A nanobody against a bacterial YlxR domain-containing protein

One glutamate on a helix of the target, a bacterial YlxR domain-containing protein, stood out in the starting complex: four residues of the nanobody gathered around it. All structures and outcomes here were computed, and no affinity measurement backs them.

Target sequence: MKHVPIRRCVSCRRTAPKHELLRFTRQRDPATGAWRVMLDPTQKLPGRGAYLCPRRECVQQAMKKRLLDKALRTAVPRELLEPLLMEGVEGQAFVSAKKQKHSNGG

Starting nanobody: EVQLQESGGGLVQAGGSLRLSCAASGSLSNFLIMGWYRQAPGKQREVVAVIFNNGVTNYVDSVKGRFTISRDNAKNTVYLQMNSLKPEDTAVYYCNVIHLGRGGEMEWGKGTLVTVSS

Computed backbone of the complex, before any changes:
Amino acid sequence: MKHVPIRRCVSCRRTAPKHELLRFTRQRDPATGAWRVMLDPTQKLPGRGAYLCPRRECVQQAMKKRLLDKALRTAVPRELLEPLLMEGVEGQAFVSAKKQKHSNGG
Amino acid sequence: EVQLQESGGGLVQAGGSLRLSCAASGSLSNFLIMGWYRQAPGKQREVVAVIFNNGVTNYVDSVKGRFTISRDNAKNTVYLQMNSLKPEDTAVYYCNVIHLGRGGEMEWGKGTLVTVSS
Repeated sequence: MKHVPIRRCVSCRRTAPKHELLRFTRQRDPATGAWRVMLDPTQKLPGRGAYLCPRRECVQQAMKKRLLDKALRTAVPRELLEPLLMEGVEGQAFVSAKKQKHSNGG
Repeated sequence: EVQLQESGGGLVQAGGSLRLSCAASGSLSNFLIMGWYRQAPGKQREVVAVIFNNGVTNYVDSVKGRFTISRDNAKNTVYLQMNSLKPEDTAVYYCNVIHLGRGGEMEWGKGTLVTVSS
């Protein structure tokens, strides 16, 4: 029986297997000393992490209430989250980052 | 770290077209999200169009039907075809990628200026 780590969405508070959620983390930029927030599709980056359902409603709530900013204790750039508000961001591509879709011209 | 080089910007009259290109120094298969953002004077940088690694594309409402994002994996290049340009499309356009693998951070090009005269 495989053990699947469970995490909680910062927006809707649902728990899910971690590979079904988007992970965000922060790392210190050694040149500037400032925190830099990253989307972590492989979920292997070190540091404080926060998890979010890849659903539009959850992304919208996280942006509106600054829930990732609070969880990571640093500002989260809007540009990192804006693509996730667009249609077609259902979680398979994001949470299954090791799978690549081969496409030509597409 | 990947290098992104935009080209194709310039001055164009309203109603005209431009094609922006973003050449990446590595394989596009390394990216989860590839996209174009723009920043007009005095405004925040905003998303224009994205293409996900699974081929799904999306656009901000103001450009739907006029702009098309595409990619050429053999050339490691992402494109933005901009048709029916309007003066409000005037901005610096930036290529952006979010990595699929280790790193996980956004990478930005230096930007290319698009000016649409009325």

Numbering runs sequentially along each chain, without an antibody scheme. That glutamate, E79, formed a salt bridge with the binder's R45, took a backbone hydrogen bond from Y37, and lay against M106 and W108. The binder's CDR2 covered target P83, M86 and V89, while CDR1 and CDR3 met around target L39. Each variant carried mutations in the binder and was compared with the reference, the best design up to that point.

1. S29F/N58D was predicted to be damaging. S29 in CDR1 had made no steady contact, whereas N58 in CDR2 had rested on target M86 and hydrogen-bonded to the backbone of target E87. Aspartate would put a negative charge near that glutamate, but the variant had no reliable pose, and neither mutation could be blamed alone.

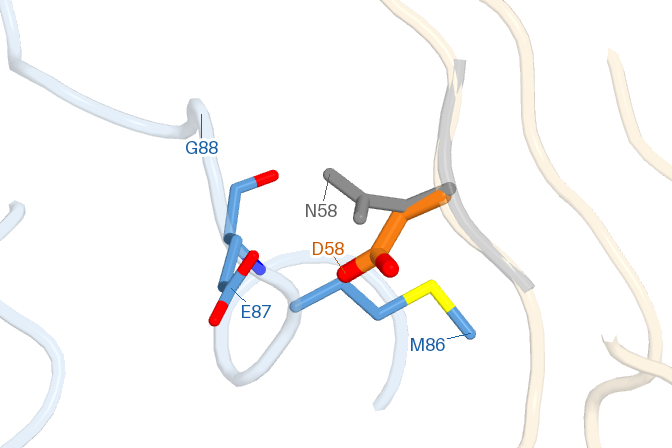
N58D overlaid on the earlier pose near target M86, E87 and G88, with the old side chain gray, the new one orange and target residues blue. Here and below, any dashes link polar atoms that lie close in one sampled model; the text counts only contacts that most of the models share.

2. V50R/N54L came out behind in the prediction. In CDR2, V50 had sat against target P83 and M86, and N54 had only grazed target A93. The variant could not be placed with confidence. A long, charged arginine may have suited that nonpolar patch poorly, although the pair did not separate its effect from the leucine's.

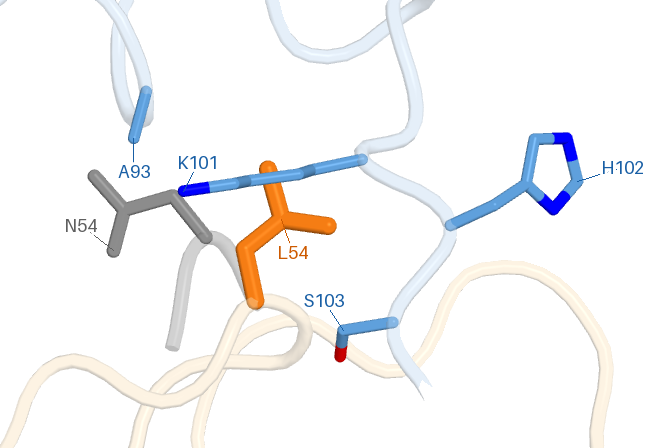
N54L overlaid on the earlier pose, with target A93, K101, H102 and S103.

3. Y59H/E105W was predicted to boost binding and became the reference. Position 59 in CDR2 brushed target M86 both before and after. In CDR3, W105 gave up the glutamate's salt bridge to target R36 but still lay against target R36 and M38. A broad indole ring can cover methionine and the stem of arginine, which may have repaid the lost charge pair, though H59 could have contributed too.

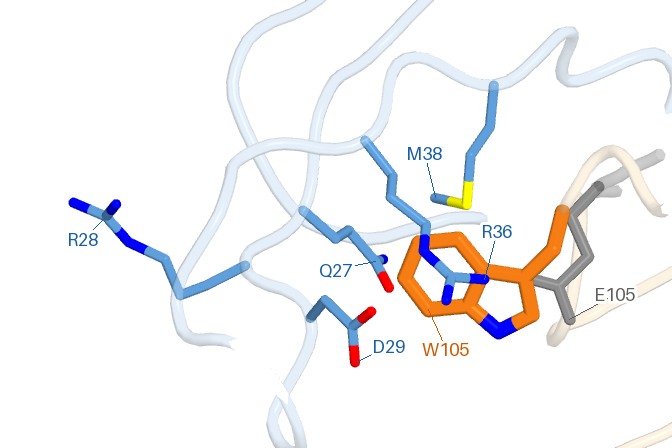
E105W beside target Q27, R28, D29, R36 and M38.

4. With R102S/G104S, computed binding went down. These CDR3 residues had only skimmed the target, R102 at its L45 and G104 at its M38, yet the variant had no dependable pose. Such light contacts did not explain the result; the loop may have needed the backbone freedom of glycine.

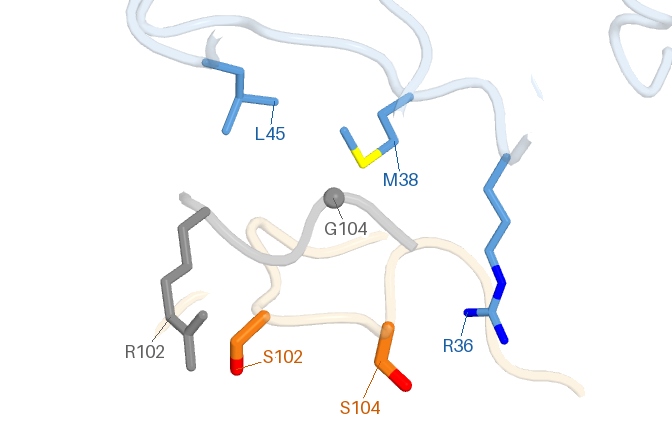
R102S and G104S overlaid on the earlier pose, near target R36, M38 and L45.

5. W105P/M106Q was predicted to be severely damaging. W105 had covered target R36 and M38, and M106 had lain against target E79 and L80. Proline constrains the backbone, and glutamine would bring a polar amide to the target's leucine. Either could have unsettled CDR3, but no convincing pose emerged to distinguish them.

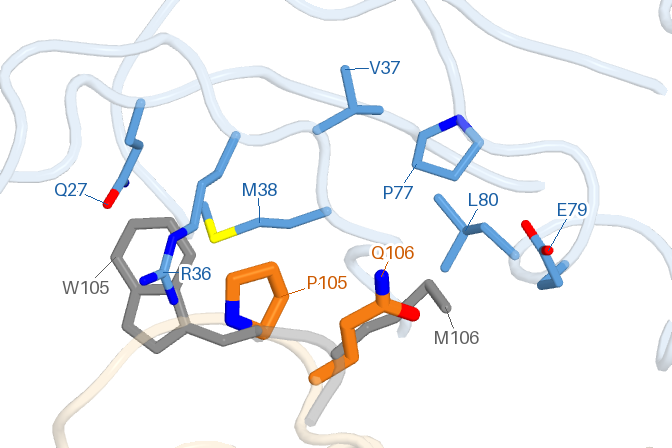
W105P and M106Q overlaid on the earlier pose, with target R36, M38, E79 and L80.

6. I33L/V50L was predicted to diminish binding. L33 in CDR1 kept target P83 but lost target F94, while L50 still met target P83 and M86. Elsewhere, the binder's L32 left target L39 and P41, and its Y37 lost the hydrogen bond to target E79. Both mutations preserved hydrophobicity but changed the branching, suggesting that shape mattered to how the whole face seated.

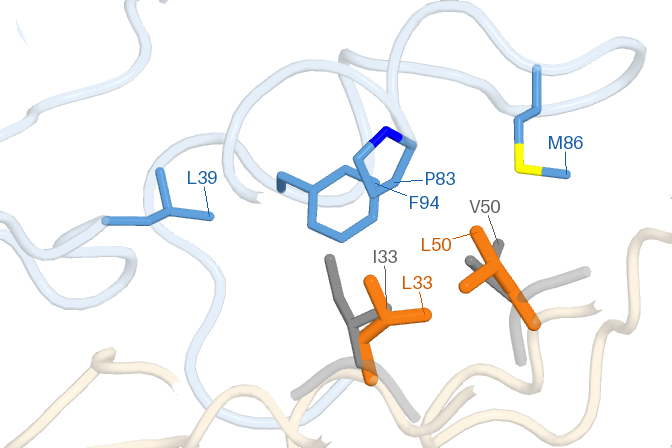
I33L and V50L among target L39, P83, M86 and F94.

7. N58I/W105Y fell far behind in the prediction, with no trustworthy pose. Isoleucine has no side-chain group to replace the hydrogen bond from N58 to the backbone of target E87. Tyrosine offered a smaller ring where W105 had met target R36 and M38. Their separate costs could not be read from this pair.

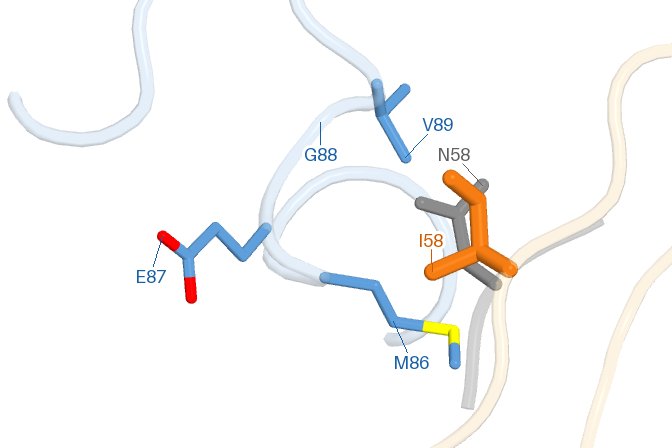
N58I beside target M86, E87, G88 and V89.

8. N53D/R102I was predicted to be tolerated, with no real gain, so the reference stayed. D53 in CDR2 just reached target A97, where asparagine had made no steady contact. I102 lost the arginine's faint touch on target L45, and the binder's Q44 slipped off target R78. These contacts appeared to be peripheral.

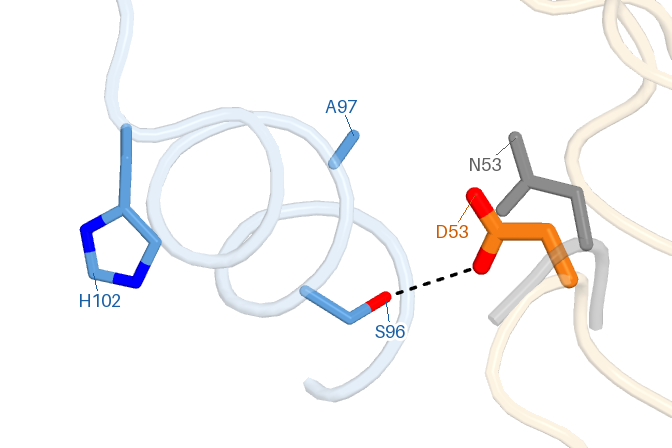
N53D near target S96, A97 and H102.

9. N58V alone sent computed binding sharply down and left the pose uncertain. Here the loss belonged to position 58. Valine is similar to asparagine in size and might have suited target M86, but its side chain cannot hydrogen-bond to the backbone of target E87. Together with variant 7, this suggested that a branched hydrophobic residue was a poor substitute for a hydrogen-bond donor.

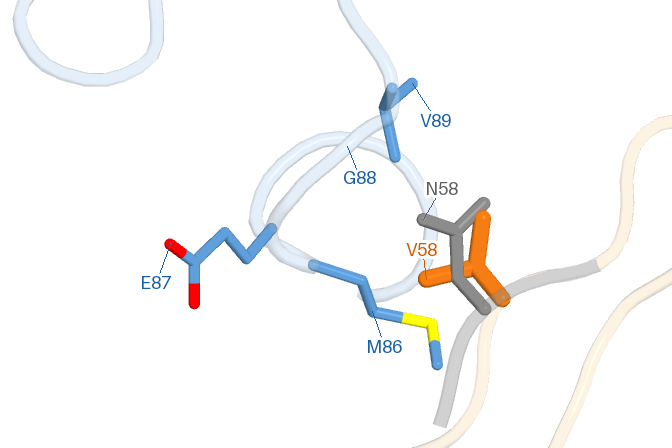
N58V beside target M86, E87, G88 and V89.

10. N53R/N58R came out ahead in the prediction and was carried forward. Position 53 made no steady contact as either residue. R58 kept the contact with target M86 and the hydrogen bond to the backbone of target E87, and also reached target V89. Arginine combines a long nonpolar stem with a hydrogen-bond donor at its tip, making R58 the likelier source of the gain, although it was not tested alone.

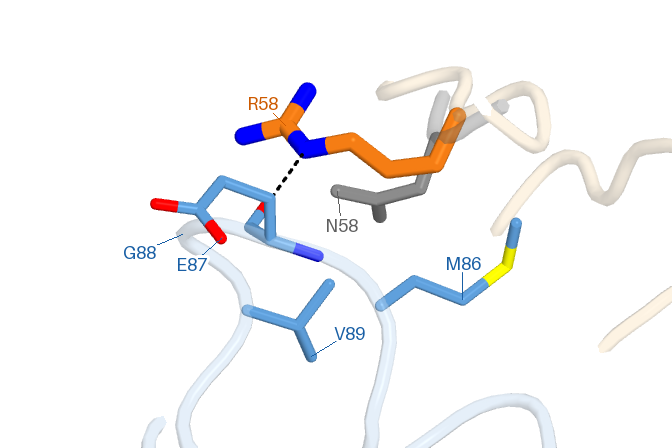
N58R with target M86, E87, G88 and V89.

11. L32Y/G104D was predicted to be damaging. L32 had nestled against target L39, P41 and F94, but tyrosine held no steady contact, perhaps being too bulky. D104, replacing a glycine that grazed target M38, formed a salt bridge with target R36 but also approached the like charge of target D29. The pose shifted, with the binder's I33 leaving target P83 and its R58 picking up target G88.

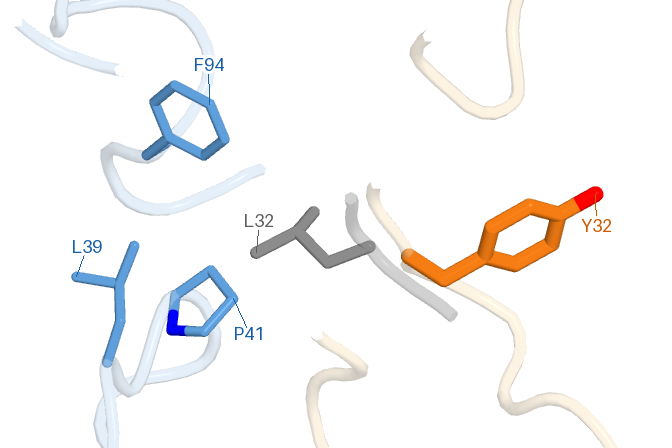
L32Y with target L39, P41 and F94.

12. G101V/W105G left computed binding about the same, and the reference was kept. V101 lost the glycine's light touches on target M38 and L45. W105 had spread across target D29, R36 and M38, whereas G105 hardly reached the last two. The binder's E107 gained a salt bridge with target R36, which may have compensated. The tryptophan was therefore dispensable in this combination.

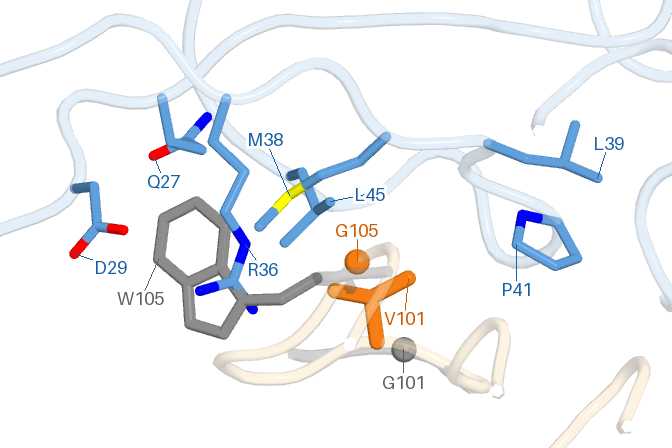
G101V and W105G near target D29, R36, M38 and L45.

13. N54L was predicted to be advantageous and became the reference. The leucine itself only brushed target Q92, where asparagine had brushed target A93. Around it, the binder's L32, I33 and F52 all released target F94; L32 gained target A93, and F52 and V56 gained target Q92. The benefit may thus have come from a rearranged target loop. It also pointed to V50R as the likely liability in variant 2, though the backgrounds differed.

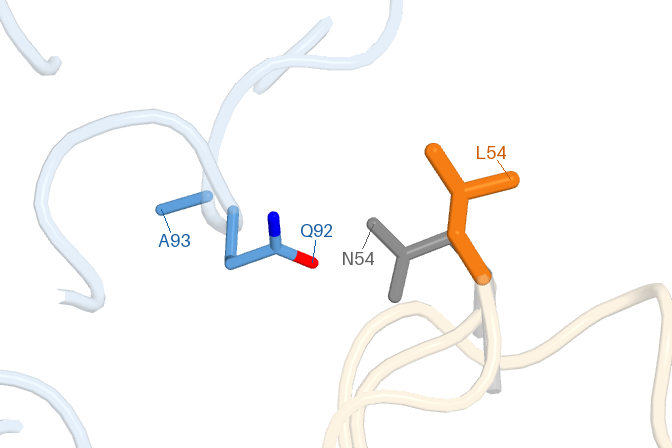
N54L beside target Q92 and A93.

14. F52N/L100R was predicted to diminish binding greatly. F52 had spanned target P83, V89 and Q92, whereas N52 met only target F94, hydrogen-bonding to its backbone. L100 had lain on target P41 and V95, but R100 found no steady partner. In the shifted pose, the binder's I33, V50 and V56 gained target F94, while its L32 lost target A93, its V56 lost target Q92 and its R58 lost the bond to target E87. The new contacts apparently could not replace two well-seated hydrophobic side chains.

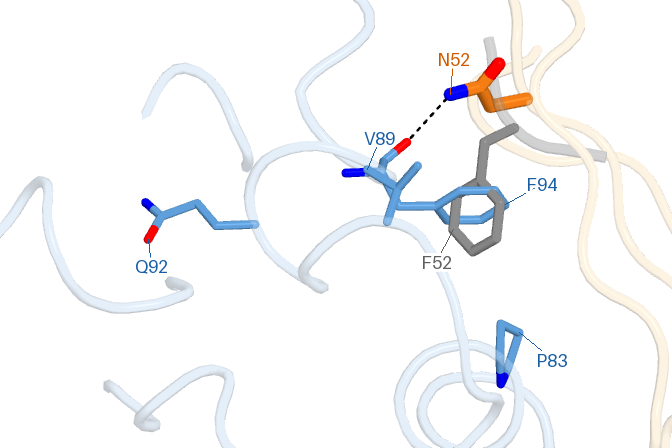
F52N with target P83, V89, Q92 and F94.

15. For L32H/I33L, computed binding dropped. H32 retained only target P41, giving up the leucine's contacts with target L39 and A93, while L33 stayed on target P83. The binder's F52, I98 and L100 also lost target P83, L39 and V95, respectively. As in variant 11, a polar ring seemed to fit position 32 less well than leucine, though I33L may have shared the cost.

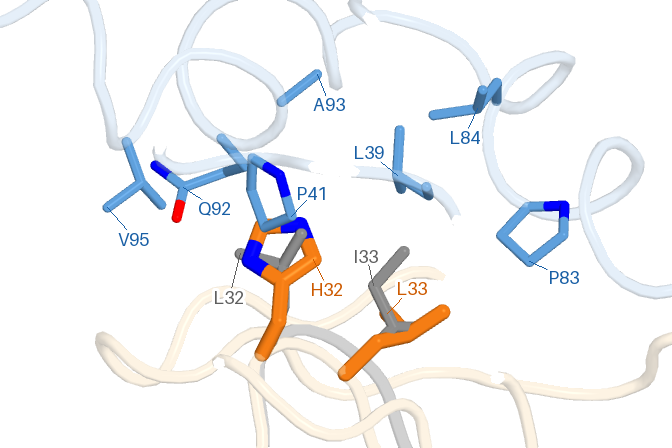
L32H and I33L near target L39, P41, P83 and A93.

16. I33L/I98P finished far behind in the prediction. L33 again kept target P83. In CDR3, I98 had bridged target L39 and L80, but proline reached only the latter. The binder's H99 took up target L39, while its F52, L100 and W105 lost target P83, V95 and M38, respectively. Proline may have distorted the base of the loop, with I33L possibly adding to the loss.

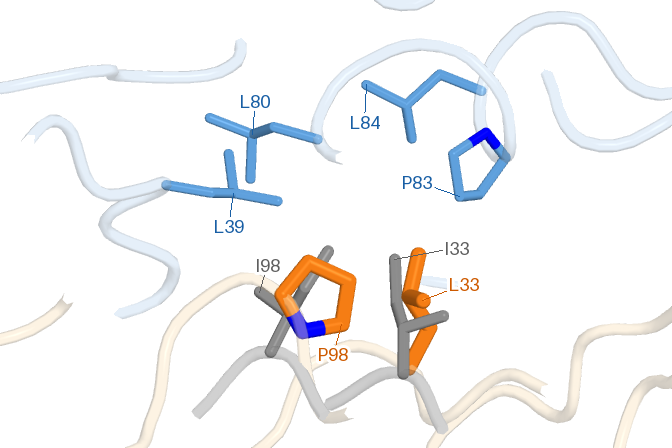
I33L and I98P among target L39, L80, P83 and L84.

17. R58D/G104D was predicted to be highly damaging and gave no credible pose. R58 had covered target M86 and V89 and bonded to the backbone of target E87; G104 had lightly touched target M38 and L39. Aspartate lacks arginine's reach and donor groups, and each new negative charge could have faced an acidic target residue, E87 or D29. Both aspartates had also appeared in earlier variants that fell behind, but never alone.

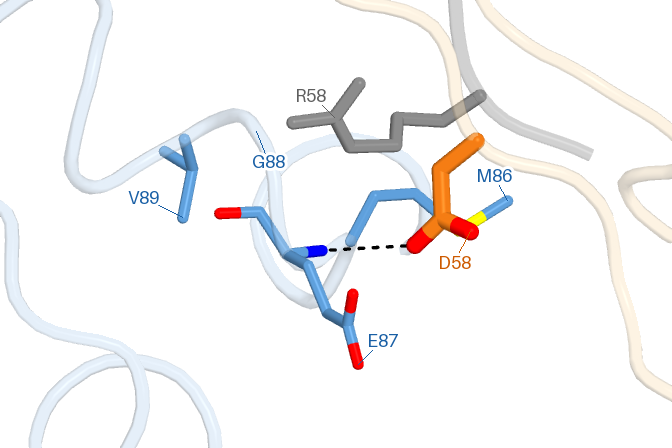
R58D beside target M86, E87, G88 and V89.

The best design overall was variant 13, which carried N53R/N54L/R58 from its CDR2 changes (the last being N58R) together with Y59H/E105W. It came out far ahead of the start in the prediction, with a confidently modelled interface.

Final nanobody: EVQLQESGGGLVQAGGSLRLSCAASGSLSNFLIMGWYRQAPGKQREVVAVIFRLGVTRHVDSVKGRFTISRDNAKNTVYLQMNSLKPEDTAVYYCNVIHLGRGGWMEWGKGTLVTVSS

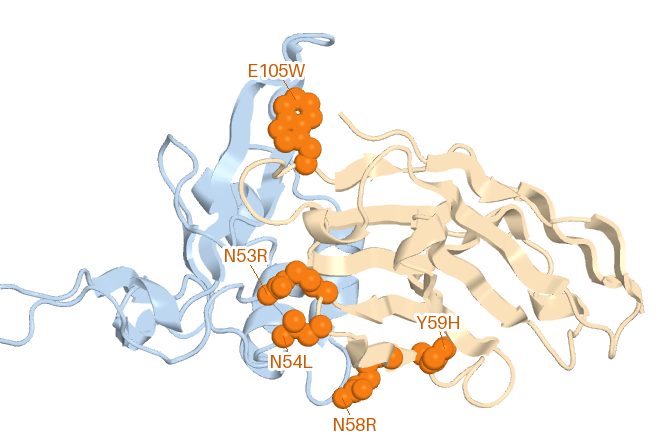
The final complex, with the target pale blue, the binder pale orange and side chains that differ from the start shown as orange spheres.

The predictions favored a closely fitted hydrophobic face with a few polar anchors. On the binder, that meant L32, I98 and L100 around target L39, P41 and V95; I33, V50 and F52 over target P83; and M106 against target L80. Most of this evidence came from paired mutations. Framework Y37, R45, V47 and W108 held target E79 and E82, but were never varied.

Binder position 58 did best with a hydrogen-bond donor for the backbone of target E87, especially arginine, which also covered target M86 and V89. Leucine was favored at binder position 54. Tryptophan suited position 105, beside target R36 and M38, without being essential, and positions 53 and 102 accepted varied side chains.

The predictions argued most clearly against valine at binder position 58. With less certainty about individual causes, they also disfavored isoleucine or aspartate there, replacing G104, proline at 98 or 105, polar or charged residues in the hydrophobic face, and even the modest change of shape from isoleucine to leucine at 33.